Shaping a minibinder against a Lactobacillus MerR-type protein

The starting design was an 84-residue helical minibinder that laid its second and third helices against an HTH merR-type domain-containing protein from Lactobacillus. Every structure and binding outcome described here was computed, and none was measured.

Target sequence: MSRKYSIGDIARKLNMTTRTIRFYDQKNLVKPESIGENGYRYYGEEQIQRLELINYLRGLNFSIKQIKQLLNDQKGSDSLLLLFQKQIEENDAQIADLKQK

Starting design: MSSKEKLLKLIYTHAEESKELSKEAKKQGKKSISKFIKKFIKYLYNIARKIEKSKSDDFSKEIIEKIIRILKNSFIFFKFLLNQ

This is the structural model for those sequences.
Amino acid sequence: MSRKYSIGDIARKLNMTTRTIRFYDQKNLVKPESIGENGYRYYGEEQIQRLELINYLRGLNFSIKQIKQLLNDQKGSDSLLLLFQKQIEENDAQIADLKQK
Amino acid sequence: MSSKEKLLKLIYTHAEESKELSKEAKKQGKKSISKFIKKFIKYLYNIARKIEKSKSDDFSKEIIEKIIRILKNSFIFFKFLLNQ
Repeated sequence: MSRKYSIGDIARKLNMTTRTIRFYDQKNLVKPESIGENGYRYYGEEQIQRLELINYLRGLNFSIKQIKQLLNDQKGSDSLLLLFQKQIEENDAQIADLKQK
Repeated sequence: MSSKEKLLKLIYTHAEESKELSKEAKKQGKKSISKFIKKFIKYLYNIARKIEKSKSDDFSKEIIEKIIRILKNSFIFFKFLLNQ
């Protein structure tokens, strides 16, 4: 049985506000894994991984619409790999000066 | 432990975990993702080699943060792609 986290736990773990996490639920970007009898939202590991990726993409100034397209599109996997390859190339250029610093 | 030693340990540990993710991607039939992870592992070893050859035992905070960021981001991407 996978571990479940309350919305408060996830907000702390990911350095996000609960308001942001609820907003992603409202926009159908990340739905909770379950809703308890008390009405509280619970999140599993899959939702955490999705939230982490969304948080990363938002930090790159992607809109909610663009993120939905990347995460739900049939070719989204290729687009995500290309995006990450670009990050590798930028990081490699910035690290090239290891010997100088 | 010096920042050089900490960074090498982190890179090698990350590379080993990435090898497991590459195997999982292959088992899922996600060959392009598996191949990409293998290329990323080679990139990590190249970084580690440059660090090992450096005469400094300590690196700038900026360099350390950049390396840590690419490591963290790799798992964000790979784990998401494998759990779709």

Binder F36, F40 and Y43 lay along the target helix bearing L81, F84 and I88, while binder F77, F80 and L81 gathered around target L80. Each mutant was made from, and compared with, the best design so far, called the template. All mutations were in the binder.

The first mutant was I47Y/S54K/D58A. I47 had only grazed target I95, and the other two positions had no steady partner. Its predicted engagement with the target strengthened, and it became the template. The pose shifted: Y47 packed on target I88 and hydrogen-bonded to D92, K54 formed a salt bridge with target D92 and touched I95, and the A58 backbone bonded to target D97. Complementing the acidic D92 may have helped, though no mutation was tested alone.

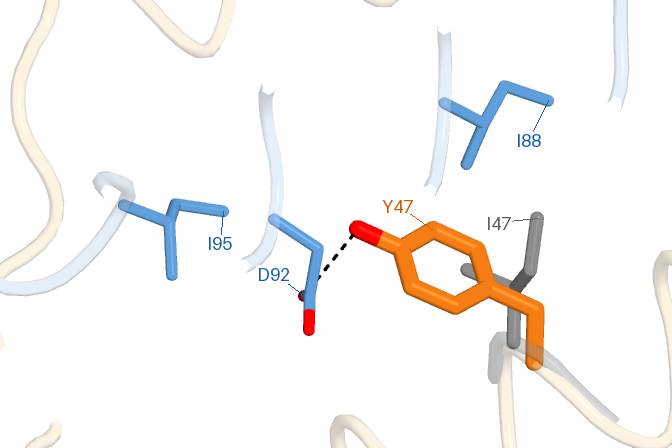
I47Y beside target I88, D92 and I95, with the old binder laid onto the new pose; the old side chain is gray, the new one orange and target residues blue. These views use one predicted model apiece and draw its polar contacts as dashes; the description keeps to bonds found in a majority of the models.

In A58H/S60D/F78L, A58 and S60 had made backbone hydrogen bonds to target D97 and I95, and F78 had rested on target L81. Carrying these mutations, the binder was predicted to bind worse than the template. L78 kept its contact, but both backbone bonds vanished, suggesting that a loosened loop was the cost.

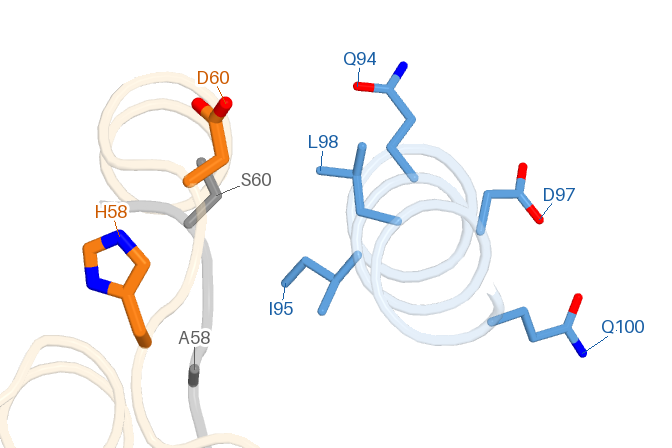
A58H and S60D near target I95, D97 and L98.

Y43F/I63R/F80V altered Y43, hydrogen-bonded to target Q85 and E89; I63, against target N91, Q94 and I95; and F80, against target R50 and L71. The set was computed to be about neutral for binding and was not kept. R63 gained a salt bridge to target E90, perhaps offsetting the hydrogen bonds lost at binder positions 43, 47 and 58.

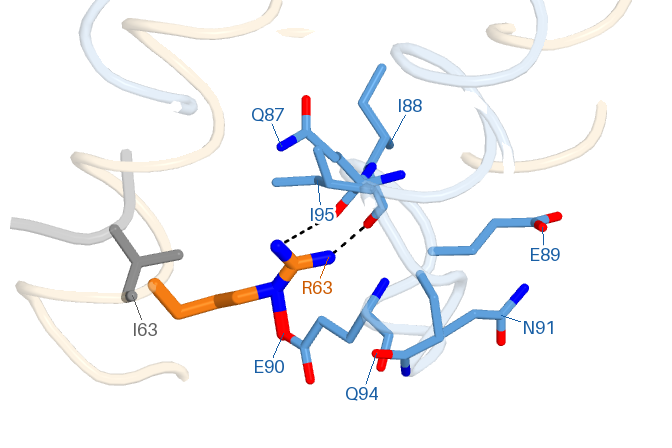
I63R among target I88, E90, N91 and I95.

K54F/N73R replaced the lysine paired with target D92 and an asparagine nestled against target L53, Y56 and F84. Introducing them sharply decreased predicted affinity. The pose shifted, F54 found no steady partner, and R73 kept Y56 but left L53 and F84 to bond with target Q87. Losing a salt bridge while placing a charge in a largely nonpolar patch probably explained the drop.

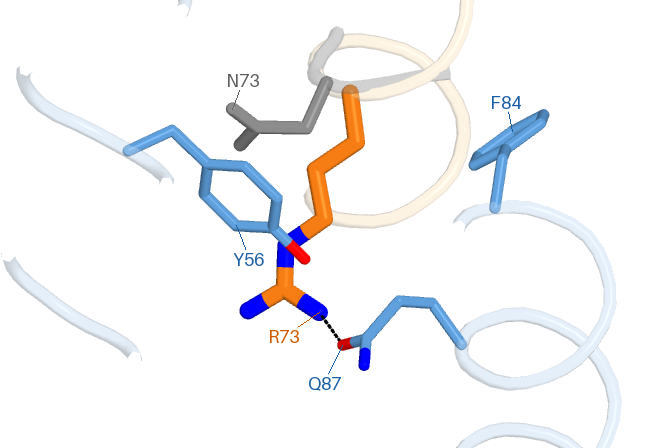
N73R near target Y56, F84 and Q87, with the old binder laid onto the new pose.

In F77A/L81F/Q84N, F77 had spanned target L71, S77, L80 and F84, whereas binder L81 and Q84 had only brushed the target. The predicted effect was weaker engagement. A77 retained only target F84, and the new F81 took over the other partners. A ring supplied from the next helical turn apparently did not make up for the original.

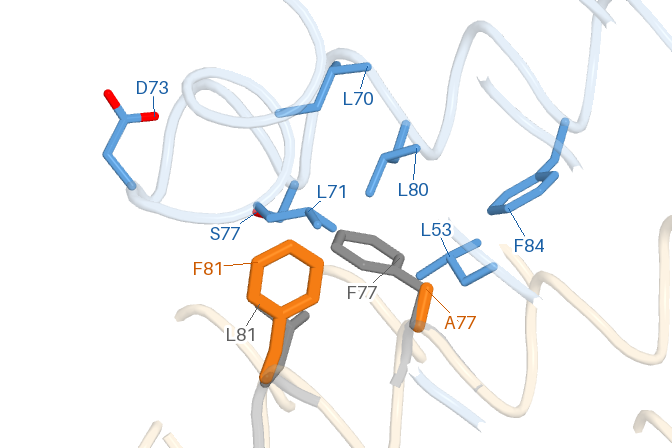
F77A and L81F beside target L71, S77, L80 and F84.

Y43T/K50N changed the tyrosine lying over target Q85 and I88 and a lysine paired with target D92. This mutant's modelled engagement fell steeply. T43 no longer reached target E89, and N50 offered D92 only a neutral hydrogen bond. The shorter side chains may have unsettled the whole second helix, since F36 and F40 also changed partners.

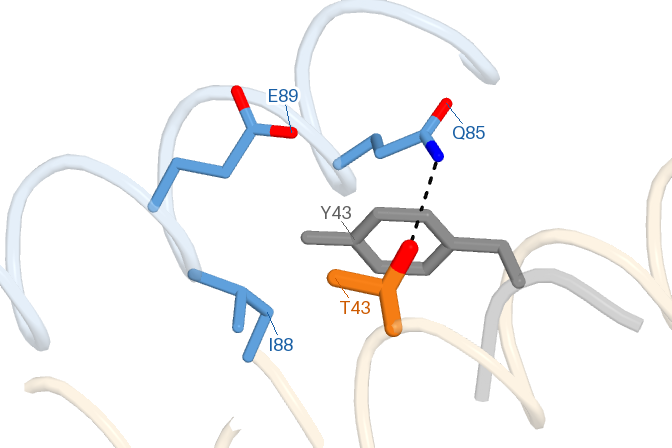
Y43T beside target Q85, I88 and E89.

In F36L/N73M, F36 had touched target S77, D78 and L81, and N73 had met target L53, Y56 and F84. With both mutations, the binder was expected to bind better, and it became the template. L36 preserved its contacts, while M73 gave up a hydrogen bond to the target L53 backbone but extended its packing to E52. Flexible, nonpolar methionine plausibly suited this patch, although the leucine may have contributed.

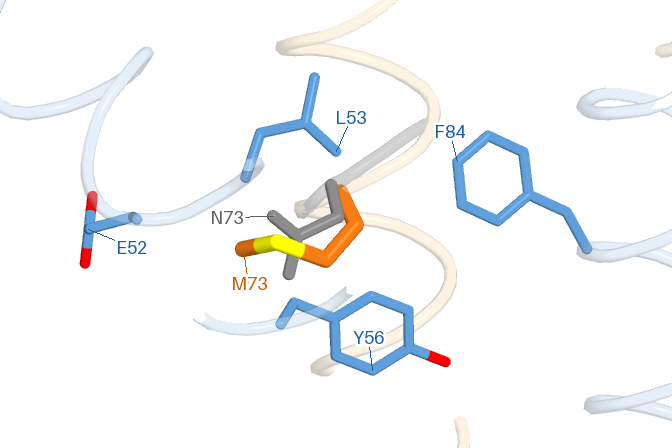
N73M among target E52, L53, Y56 and F84.

S32D/K39L/K66G altered a hydrogen bond to target Q74 and lysines leaning on target L81 and N91. The combination was a large predicted loss for binding. No reliable pose emerged, so contacts could not explain it, though glycine generally destabilizes helices.

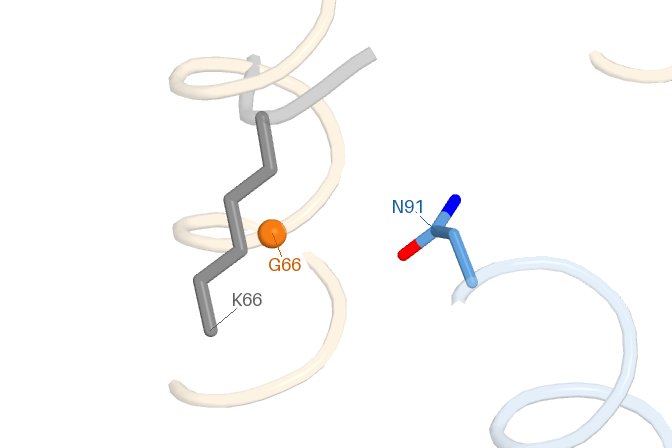
K66G and target N91.

In K54A/A58M/K72S, the lysines had paired with target D92 and E52, respectively, while A58 by then lacked a steady contact. Introducing these mutations lowered computed affinity. Both salt bridges disappeared and M58 added nothing, which suggested that charge pairing at the edges of the interface mattered.

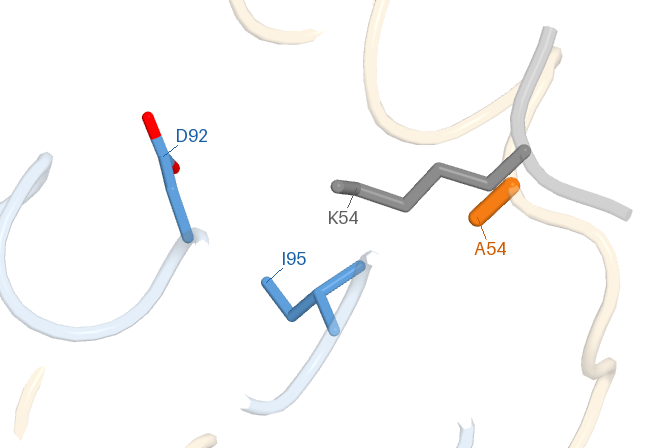
K54A near target D92 and I95.

Y47F/K54R/K79T changed two partners of target D92 and a lysine hydrogen-bonded to target Q49. The modelled result was reduced engagement. F47 kept its packing without the hydrogen bond, R54 kept the salt bridge but left target I95, and T79 scarcely reached Q49. Several small losses probably added up.

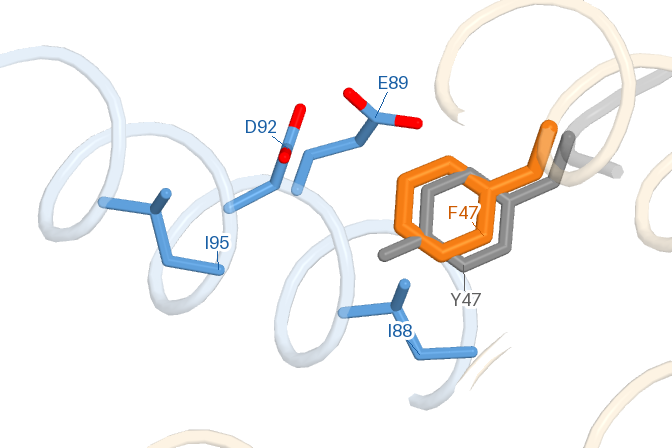
Y47F beside target I88 and D92.

In F59H/I76F, F59 had rested on target I95, and I76 on target Q49 and L53. This mutant's predicted engagement held steady, and the template was retained. H59 added a hydrogen bond to target D92, and F76 traded target L53 for E52. Packing lost elsewhere may have cancelled any benefit.

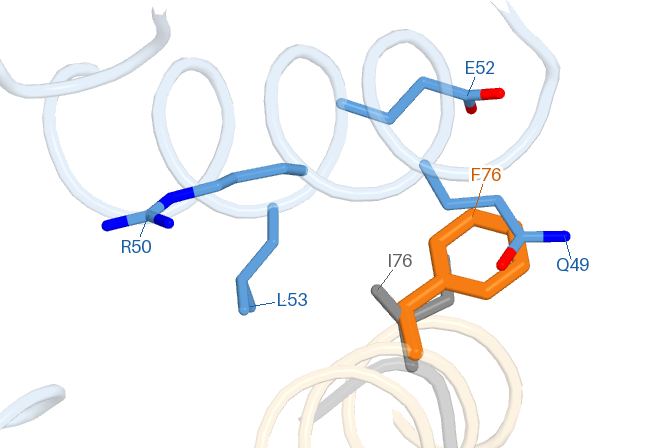
I76F near target Q49, E52 and L53.

L36P/S60E replaced the leucine against target S77, D78 and L81 and the serine whose backbone bonded to target I95. Carrying them, the binder was predicted to bind less well. P36 made only glancing contact, and E60 lost the backbone bond, as D60 had. Proline may have distorted the helix, and an acid may have been unwelcome near target D97.

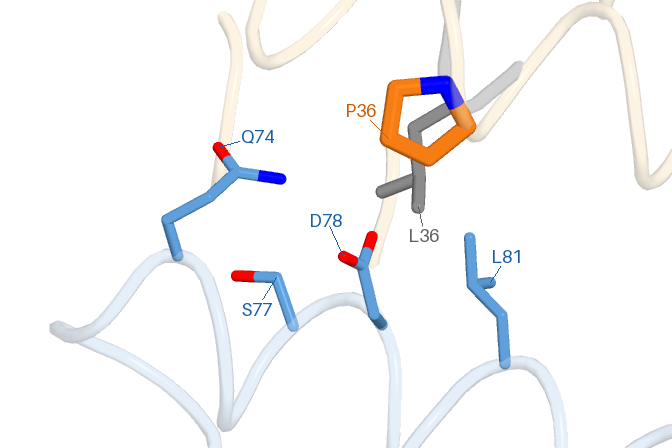
L36P near target S77, D78 and L81.

In F59Y/I63F, both original residues had touched target I95, with I63 also meeting N91 and Q94. The pair was a computed loss for binding. F63 packed on target N91, D92 and I95, but Y59 lost steady contact and K54 left I95. The added bulk may have crowded this corner.

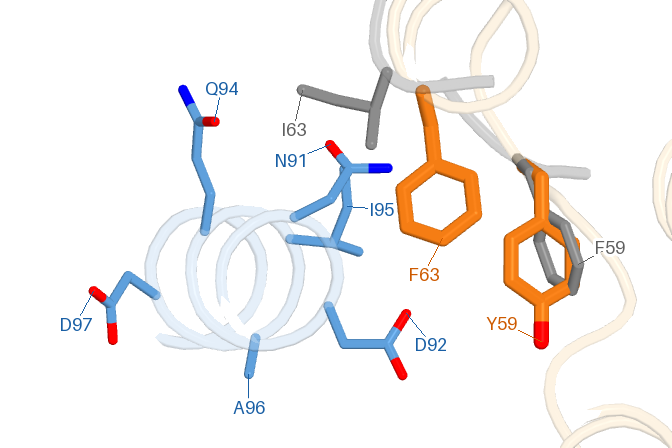
I63F and F59Y near target N91, D92 and I95.

K66N/F77M altered the lysine on target N91 and the ring spanning target L71, S77, L80 and F84. Introducing these mutations decreased predicted affinity. N66 gained a hydrogen bond to N91, but M77 held only L80 and F84. Like alanine, methionine seemed to fill this hollow less completely than phenylalanine.

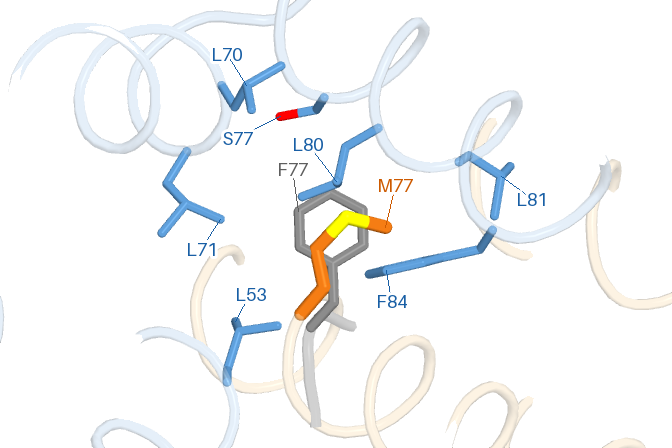
F77M among target L71, S77, L80 and F84.

In F40Y/Y47W/F78R, F40 had covered target L81, F84 and Q85, Y47 had met target I88 and D92, and F78 had touched target L81. Predicted engagement was greatly reduced. No convincing pose was found, leaving the cause uncertain, although an arginine facing leucine would be hard to bury.

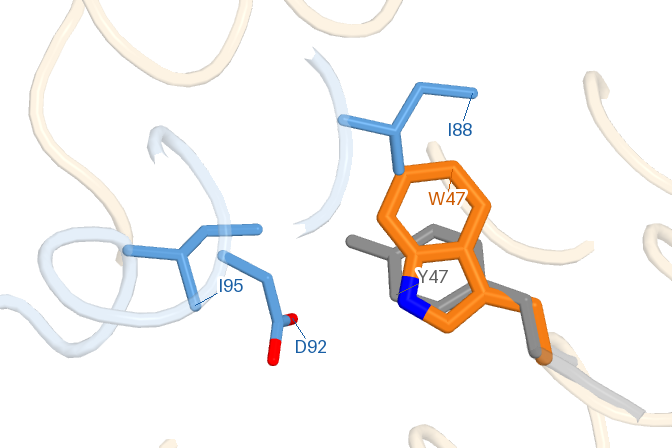
Y47W near target I88, D92 and I95, with the mutant laid onto the earlier pose.

I63V/I67A/F77P changed two isoleucines touching target N91 and the phenylalanine over target L80 and F84. This mutant's expected engagement dropped sharply. It too lacked a dependable pose; proline within the third helix, together with loss of the ring, was a plausible cause.

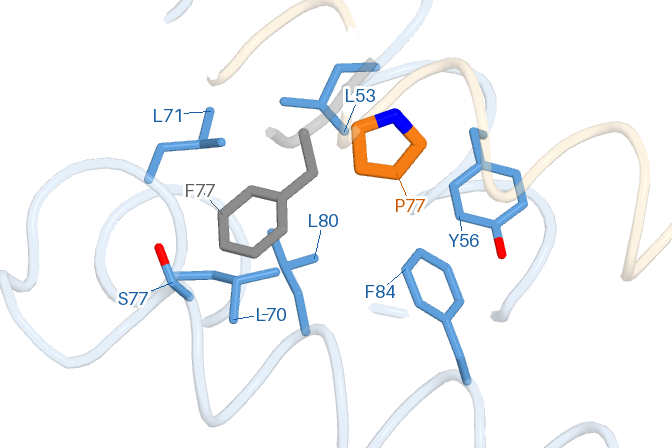
F77P near target L71, L80 and F84.

Y43F/I63R/F80V was then made in the template containing L36 and M73. As before, Y43 had bonded to target Q85 and E89, I63 had met target N91, Q94 and I95, and F80 had touched target R50 and L71. With these mutations, the binder was predicted to bind better, and it became the template. F43 kept its packing, R63 paired with target E90, and V80 rested on target R50 and L53. Y47 moved from target D92 to bond with the I88 backbone, and F77 gained target L53. Since the same set had been neutral earlier, its value apparently depended on the F36L/N73M background.

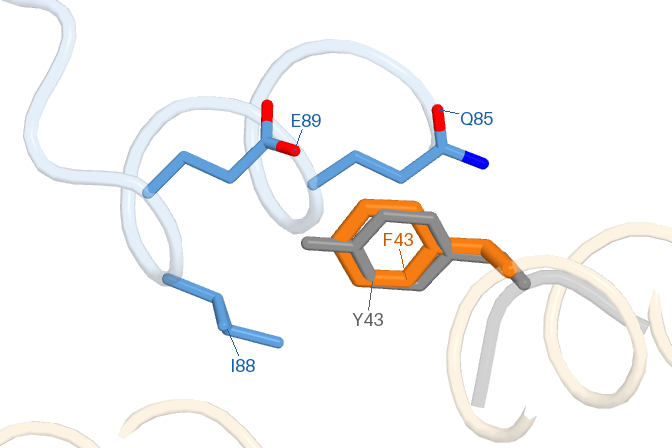
Y43F beside target Q85, I88 and E89.

This mutant was the best overall, carrying F36L/Y43F/I47Y/S54K/D58A/I63R/N73M/F80V. It had a confidently modelled interface and far better predicted binding than the starting design.

Final design: MSSKEKLLKLIYTHAEESKELSKEAKKQGKKSISKLIKKFIKFLYNYARKIEKKKSDAFSKERIEKIIRILKMSFIFFKVLLNQ

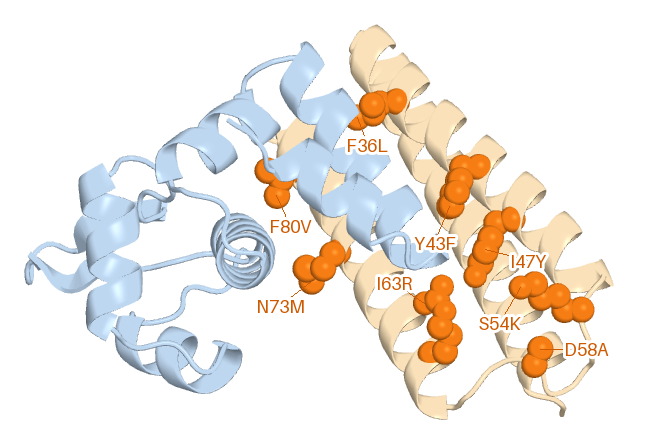
The final complex, with the target pale blue, the binder pale orange and side chains differing from the start as orange spheres.

The predictions favored a nonpolar core with charged partners at its rim. On the binder's second helix, they favored leucine at 36 and aromatic rings at 40, 43 and 47 to cover target L81, Q85 and I88, with tyrosine at 47 also supplying a hydrogen bond. On the third helix, they favored phenylalanine at 77 in the hollow lined by target L53, L71, L80 and F84, supported by nonpolar I70, M73, F78 and V80. At the rim, binder K50, R63 and K72 ended up paired with target E89, E90 and E52, respectively. Lysine was also favored at binder position 54, although its contact with target D92 did not persist in the final model.

Mutants fared worse in the predictions when they shrank position 77, put proline or glycine in the contacting helices, placed arginine against nonpolar surface, introduced an acid at 60 or removed the rim lysines. Because every mutation was tested alongside others, these preferences remained inferences about combinations.